# Tuning a nanobody against a bacterial mechanosensitive channel protein

The nanobody covered a surface built from a helix, neighbouring strands and loops, where acidic side chains lay beside aromatic and aliphatic ones. That surface belonged to the target, a bacterial protein of the mechanosensitive ion channel family. All structures and outcomes here were predicted by computation, and none was measured in an experiment.

Target sequence: MNPKYGHEVAQAMEDRTEQRDAVIRKAVEETLHPAKIREVRVRESEDHYGDPIYRVDIVLGRDDEKLDTQKAINLWDAVMESLEREGFEVRFPIFTFMTPSEAENEAA

Starting nanobody: DVQLQASGGGSVQAGGSLRLSCVASQNVSRFKLLGWYRQVPGSQRERVALIIDGIINYAGSVEGRFTISRDNAKNSIYLQMNNLKPEDSAVYYCRAFRVRDYWGQGTQVTVSS

Computed backbone of the complex, before any changes:
């Protein structure tokens, strides 16, 4: 493989992943409005059967940010529908909410 | 591939009851999302009742009146609808997701006042 073409393909795949993550972030922010969201982190993973999932860590805007649990129920539909609409692979999302303090403690 | 067959819709007077059934062509025990949605023409499809990773949730408008259940031995999910109201009239769709999304063909529910 020509190294130049290999680099361009790798960059395009990274850009696509960033676009996917932006789609998920937008869906999360719109669904949870007016709750403030600092960051949305997305990882590809598998469940214990080996089925593909997305692990979606949602960092709230404040340690005391209030989350409307009735709105949070809609996250699955919002994220899965947005991924499908934008042409990305749909996987079951597993959501984990964390405060900013919790997210900083997780960092190496 | 998974096929979902919805049934049990019909016409009923307000205050009445219906039970919807959805039979899957495969075992439903591994599905992460199972449930029922409904749609009135001209509107977006809306969530009615879901089993998400074993946890049941309902739309507020149906909570206390509708009950979702699963029978893994029959590869089926059910929606028991009690105290039906005219605003419950819609086409009801079952949904199942494991690695991709599957939808039933829909069953019409019509509630007369």
């Amino acid at each position: 493989m020509n190294p130049k073409y290999g680099h361009e393909v790798a960059q395009a795949m990274e850009d696509r992943t960033e676009q996917r993550d932006a789609v998920i972030r937008k869906a999360v922010e719109e669904t949870l409005h007016p709750a403030k969201i600092r960051e949305v982190r997305v990882r590809e993973s598998e469940d214990h059967y080996g089925d593909p999932i997305y692990r979606v860590d949602i960092v709230l805007g404040r340690d005391d940010e209030k989350l409307d649990t009735q709105k949070a129920i809609n996250l699955w539909d919002a994220v899965m529908e947005s991924l499908e609409r934008e042409g990305f692979e749909v996987r079951f999302p597993i959501f984990t909410f964390m405060t900013p303090s919790e997210a900083e403690n997780e960092a190496a | 591939d998974v096929q979902l067959q919805a049934s049990g819709g019909g016409s009923v007077q307000a205050g009445g009851s219906l039970r919807l059934s959805c039979v899957a062509s495969q075992n439903v025990s591994r599905f992460k999302l199972l449930g029922w949605y409904r749609q009135v023409p001209g509107s977006q499809r809306e969530r009615v009742a879901l089993i998400i990773d074993g946890i049941i949730n309902y739309a507020g408008s149906v909570e206390g009146r509708f009950t979702i259940s699963r029978d893994n031995a029959k590869n089926s999910i059910y929606l028991q609808m009690n105290n039906l109201k005219p605003e419950d009239s819609a086409v009801y769709y079952c949904r199942a997701f494991r690695v991709r999304d599957y939808w039933g063909q829909g069953t019409q529910v019509t509630v007369s006042s």

Numbering runs sequentially along each chain and follows no antibody scheme. At the start, the binder's CDR1 faced the target's D47, Y49, D51 and F92. CDR2 lay against target I73, W76 and F92, while CDR3 reached target residues including D51, D77, M80 and F92. Each step made one replacement in the baseline, the best design up to that point.

## 1. R30W in CDR1

With R30W, predicted affinity was lower than for the starting design. The binder's arginine had rested against target Y49 and formed a salt bridge with target D51, whereas tryptophan made no lasting contact. A large neutral ring apparently could not stand in for a flexible, positive side chain. R30 stayed.

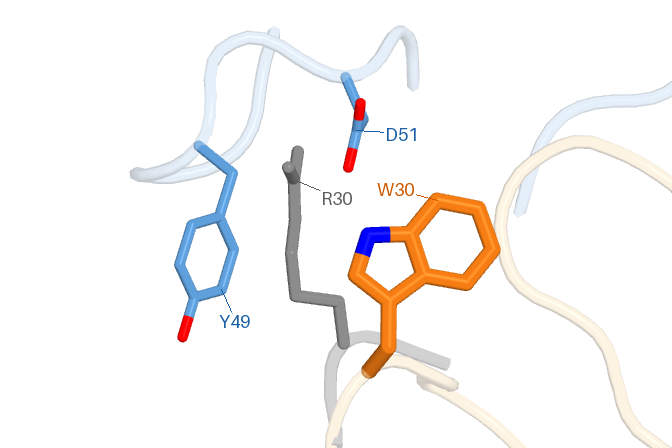
R30W is shown with the old side chain in gray, the new one in orange, and target Y49 and D51 in blue. In every panel, a dashed line is a polar contact in that particular model; the description keeps to bonds found in a majority of the models.

## 2. R95T in CDR3

R95T sent computed binding sharply down and was discarded. The arginine had formed a salt bridge with D77 on the target's helix. Threonine is short and uncharged, so losing that pairing is a plausible cause, but the complex could not be modelled reliably enough to read its new contacts.

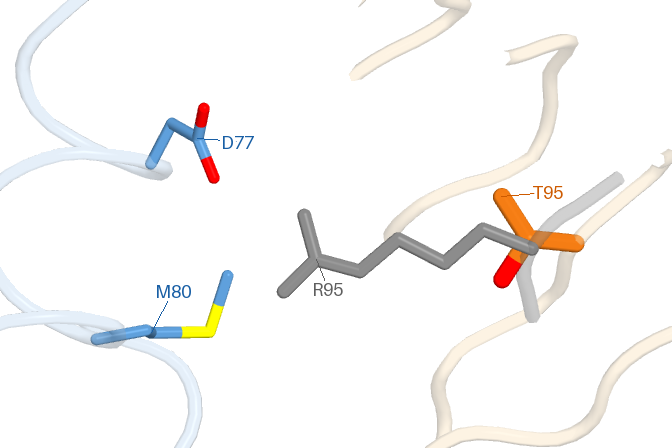
R95T is shown with target D77 and M80.

## 3. K32H in CDR1

K32H raised predicted affinity and became the baseline. Histidine, like lysine, lay against target D47 and F92, but a hydrogen bond to D47 replaced the salt bridge. Binder L33 also met target F92, and binder D101 no longer sat near the like charge of target E84. A ring that can hydrogen-bond may suit this spot between an acid and an aromatic side chain.

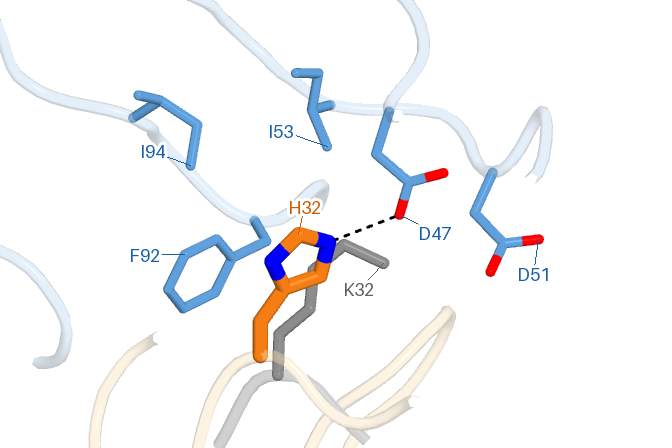
K32H appears among target D47, D51, I53, F92 and I94.

## 4. I52L in CDR2

Computed binding went down with I52L, so isoleucine remained. Either side chain touched target W76 and F92, but the surroundings changed. Binder L33, L50 and R95 gained contact with target W76, while L33 left target F92 and binder Y37 lost its hold on target D77. Moving the branch point of the side chain may have disturbed the local fit.

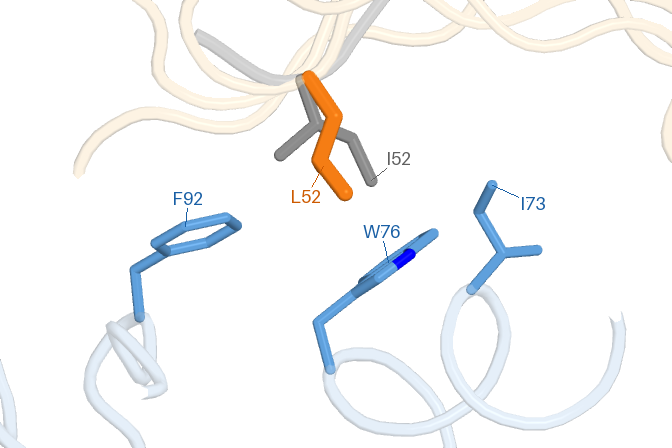
I52L is drawn beside target I73, W76 and F92.

## 5. F97Y in CDR3

Predicted affinity was higher with F97Y, which joined K32H in the baseline. Tyrosine stayed against target M80 and F92 but gave up phenylalanine's contacts with target V90 and R91. Elsewhere, binder L50 reached target I73, and binder Y37 lost its hydrogen bond and packing with target D77. The hydroxyl had no evident partner, so the contacts do not readily explain the gain.

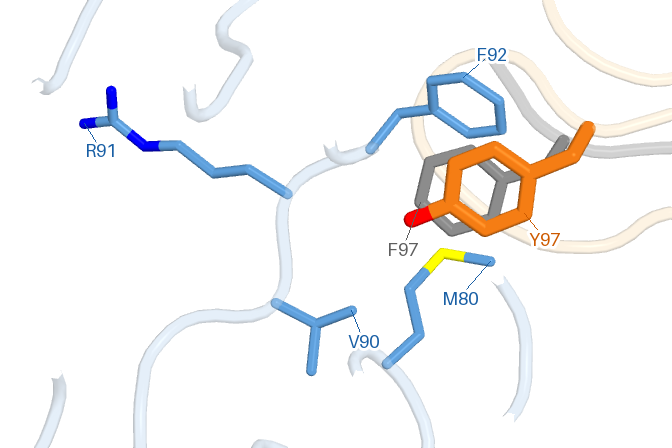
F97Y is shown with target M80, V90, R91 and F92.

## 6. S29M in CDR1

S29M left computed binding about the same and was not kept. Serine only grazed target Y49, and methionine did no more. The added hydrophobic length seemingly found nothing to bury itself against.

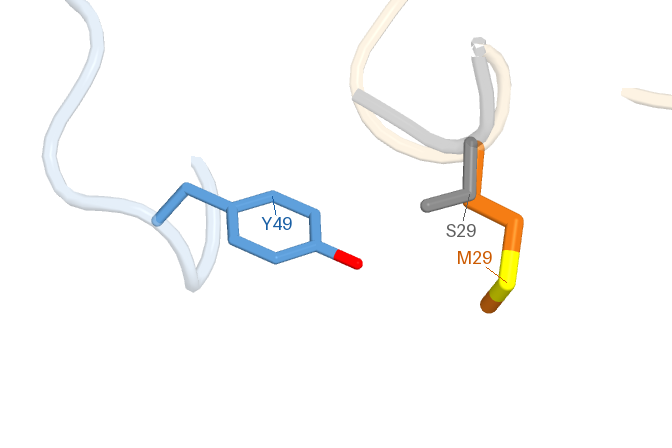
S29M appears next to target Y49.

## 7. Y97M in CDR3

Y97M made predicted affinity much lower, and tyrosine stayed. Methionine touched the same target residues, M80 and F92, so the identity of the partners does not account for the loss. A flat, rigid ring probably covers this patch better than a narrow, flexible chain.

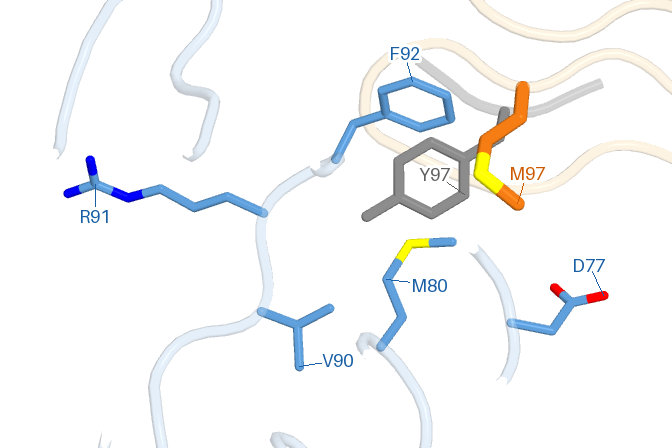
Y97M is drawn with target D77, M80, V90, R91 and F92.

## 8. R30D in CDR1

After R30D, computed binding went down and the baseline stood. Aspartate lost the salt bridge to target D51 and only brushed target Y49. Binder Y37 regained target D77, and the backbone of binder G60 hydrogen-bonded to target Q70, without making up the difference. Together with R30W, this suggests that the position needs arginine's reach and positive charge.

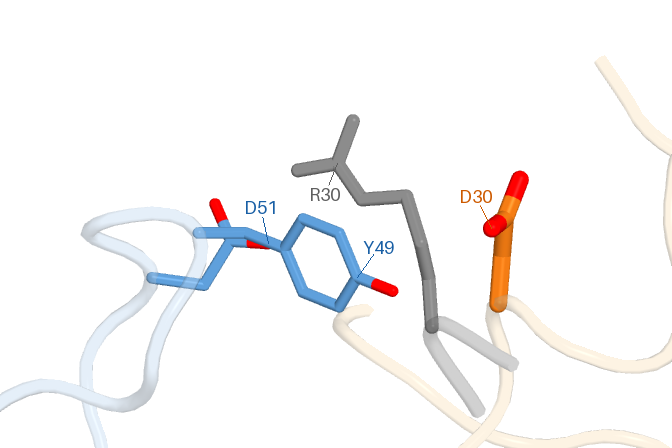
R30D is shown beside target Y49 and D51.

## 9. H32G in CDR1

Predicted affinity was far lower with H32G, which was dropped. Removing the side chain erased the hydrogen bond and packing with target D47 and left only a faint contact with target F92. Glycine probably left a gap, and it may also have loosened the loop.

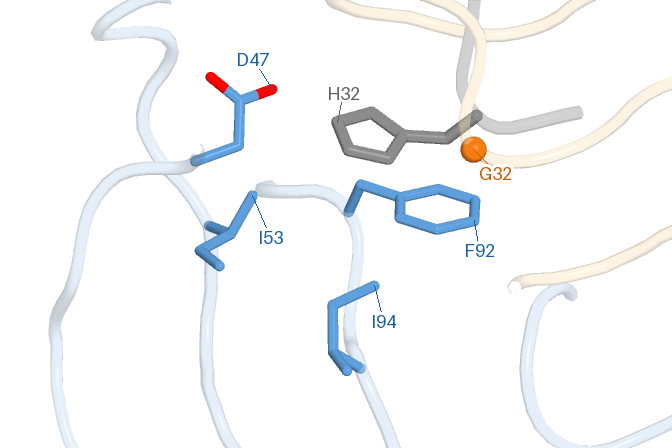
H32G appears with target D47, I53, F92 and I94.

## 10. R98E in CDR3

R98E drove computed binding steeply down, so arginine was retained. Its salt bridge with target D51 gave way to a negative charge close to that same acid. The binder shifted on the target, and its framework R47 formed a salt bridge with target D77. Turning attraction into repulsion likely outweighed that new pairing.

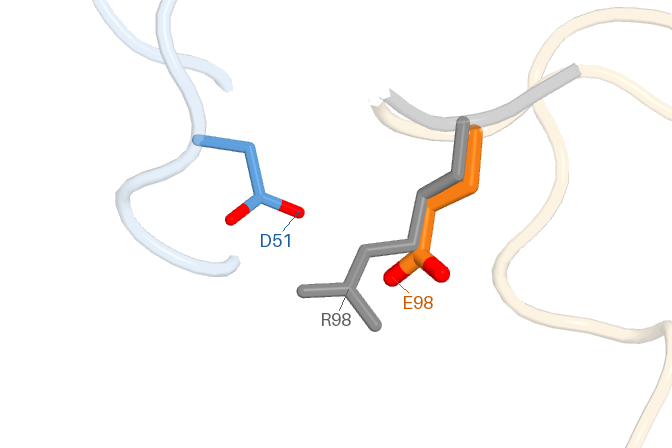
R98E is drawn next to target D51.

## 11. V99A in CDR3

V99A gave a much lower predicted affinity and was set aside. Valine had leaned on target D51, while alanine kept no stable contact. Binder R30 also lost its salt bridge to that aspartate, although binder Y37 gained a hydrogen bond to target D77. The valine may help hold the arrangement around target D51, which would explain a large cost for a small trim.

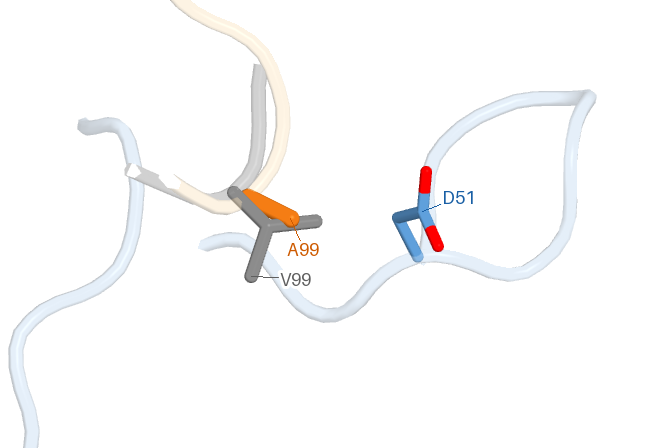
V99A is shown with target D51.

## 12. D53Q in CDR2

Computed binding went up with D53Q, and it was carried forward alongside K32H and F97Y. Aspartate had scarcely reached target F92 and I94. Glutamine settled against target W76, I94 and F95, hydrogen-bonding to W76 and to the backbone of F95. Its extra length and neutral amide probably allowed this, and shedding a negative charge may also have helped against an acidic target.

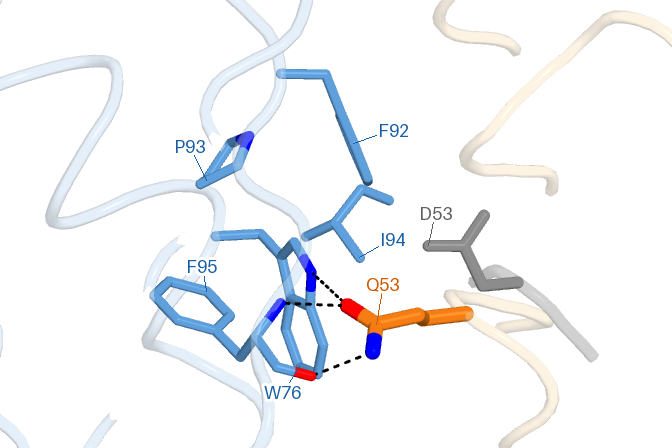
D53Q appears among target W76, F92, P93, I94 and F95.

## 13. S29E in CDR1

With S29E, predicted affinity was essentially unchanged, and serine stayed in the baseline. Glutamate skimmed target Y49 just as serine and methionine had. The position seems too peripheral for either added bulk or a negative charge to matter much.

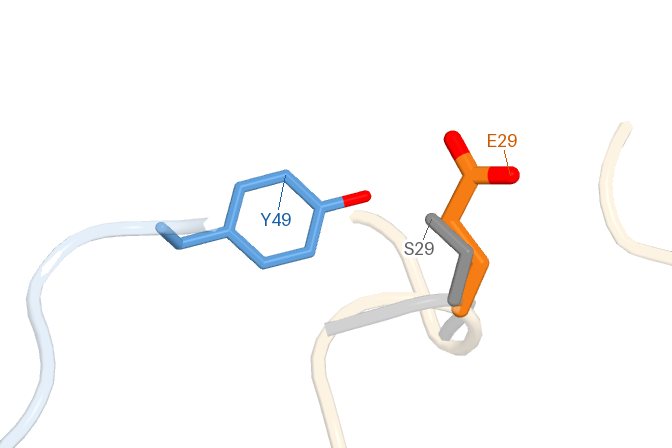
S29E is drawn beside target Y49.

## 14. I52M in CDR2

I52M brought computed binding far down and was rejected. Methionine kept the contacts with target W76 and F92 and added target I73, while binder L33 gained target F92. These additions do not explain the loss. Since leucine also fell short, the site may prefer isoleucine's compact shape, branched close to the backbone.

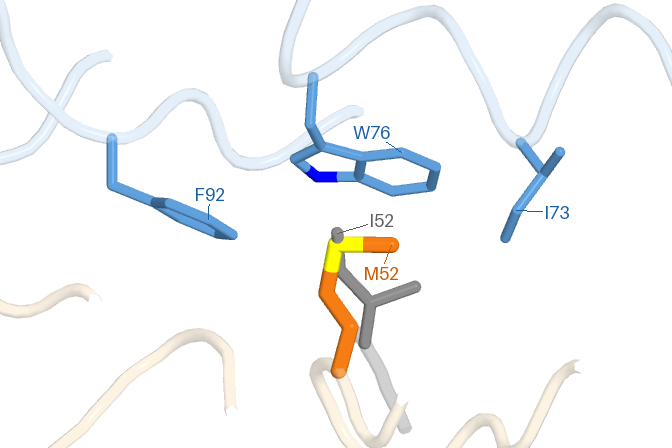
I52M is shown with target I73, W76 and F92.

## 15. N57D in CDR2

Computed binding held roughly steady with N57D, leaving the baseline as it was. Asparagine and aspartate both lay against target I73. They are nearly the same shape, which suggests that this contact depended little on charge.

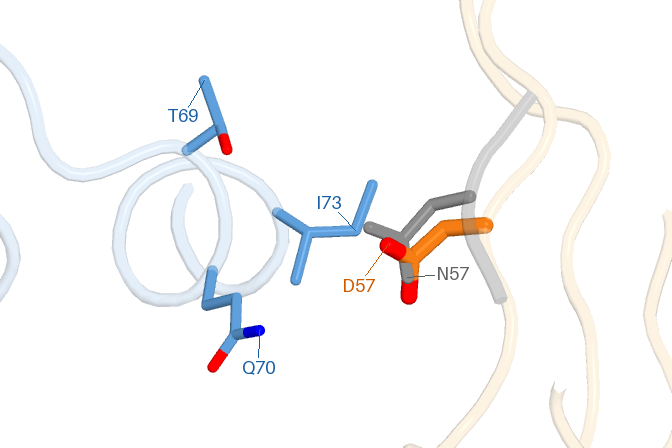
N57D appears with target T69, Q70 and I73.

## 16. Y97W in CDR3

Y97W produced about the same predicted affinity and was not adopted. Tryptophan preserved the packing with target M80 and F92 and also reached target R91. Tyrosine had outperformed both phenylalanine and methionine, so the preference here may be for an aromatic ring bearing a polar group, with no clear reward for extra size.

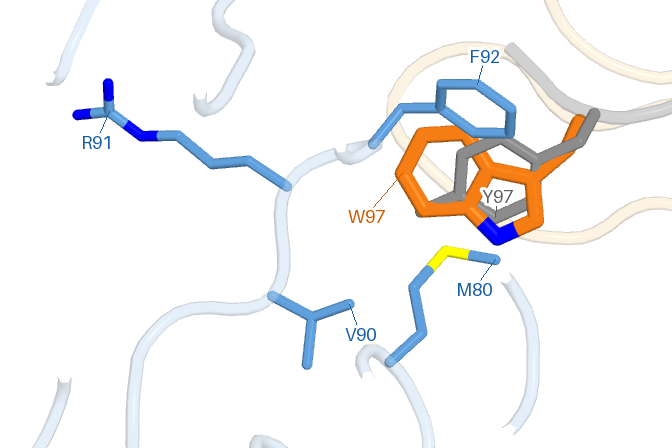
Y97W is drawn among target M80, V90, R91 and F92.

## 17. H32V in CDR1

H32V left predicted affinity far lower, and histidine remained. Valine still touched target F92 but lost target D47. In CDR2, binder Q53 lost its contacts with target W76 and its hydrogen bond to the target's F95 backbone. A new backbone hydrogen bond from binder S29 to target Y49, and contact between binder L33 and target F92, did not compensate. Histidine may therefore also help to seat the neighbouring loop.

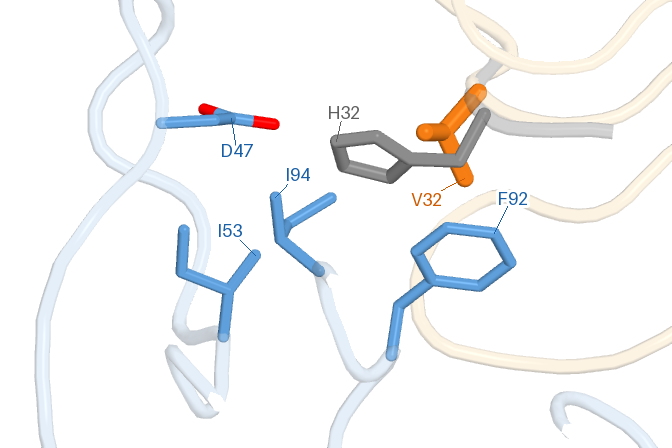
H32V is shown with target D47, I53, F92 and I94.

## 18. Y58W in CDR2

Y58W took computed binding down and was not retained. Tyrosine had only just reached target Q70, whereas tryptophan pressed against target I73. Binder N57 lost its own contact with that isoleucine, and binder I52 parted from target F92. Binder L33 gained target F92, and binder R47 gained packing with target N74 and a salt bridge to target D77. The larger ring may have displaced better contacts than it created.

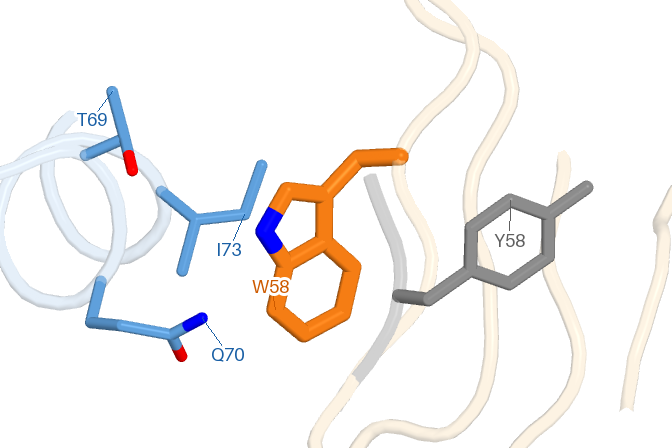
Y58W appears with target T69, Q70 and I73, with the old binder overlaid on the new pose.

## 19. R95K in CDR3

Predicted affinity was lower with R95K, so arginine stayed. Lysine kept the positive charge, yet it lost the salt bridge to target D77 and found no other consistent partner. It cost less than threonine had on an earlier baseline. Charge alone seems insufficient here, and arginine's longer reach and broad guanidinium group probably matter too.

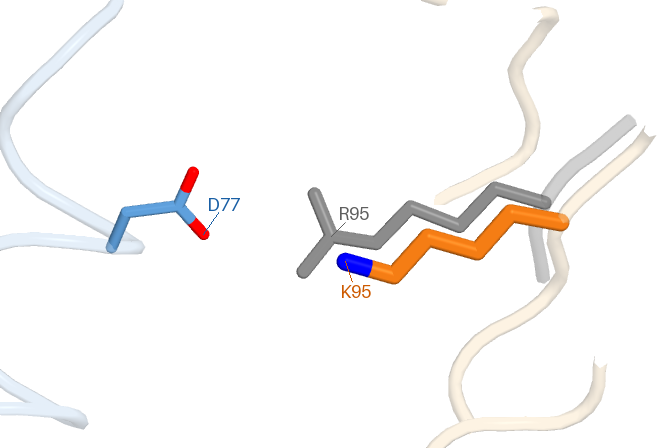
R95K is drawn next to target D77.

## The final design and what this target favors

The best design carried K32H, F97Y and D53Q. Its predicted affinity was much higher than that of the starting nanobody, and its interface was modelled with confidence.

Final nanobody: DVQLQASGGGSVQAGGSLRLSCVASQNVSRFHLLGWYRQVPGSQRERVALIIQGIINYAGSVEGRFTISRDNAKNSIYLQMNNLKPEDSAVYYCRAYRVRDYWGQGTQVTVSS

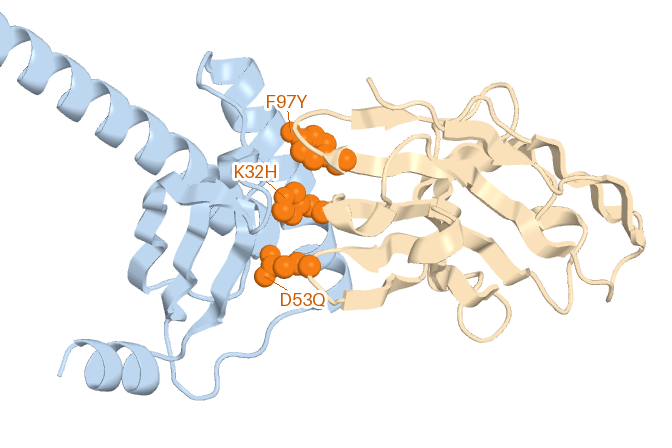
The whole final complex is shown with the target in pale blue, the binder in pale orange, and the side chains changed by K32H, F97Y and D53Q as orange spheres.

The predictions favor arginines facing the target's acids: binder R30 and R98 at target D51, supported by binder V99, and binder R95 at target D77. At target D47 they prefer histidine in binder position 32, which hydrogen-bonded to the acid while lying against target F92.

Over the hydrophobic part of the site, they favor isoleucine at binder position 52, against target W76 and F92, and tyrosine or tryptophan at binder position 97, against target M80 and F92. Glutamine is preferred to aspartate at binder position 53, where it reached target W76 and the F95 backbone. Binder positions 29 and 57 tolerated the replacements tried.

The predictions argue against replacing the arginines at binder positions 30, 95 and 98, even with lysine at 95, and against putting an acid near target D51. They also disfavor smaller side chains at binder positions 32 and 99, leucine at 52, methionine at 52 or 97, and tryptophan at 58. On this surface, computed binding followed the shape and chemistry of a side chain more closely than how many neighbours it touched.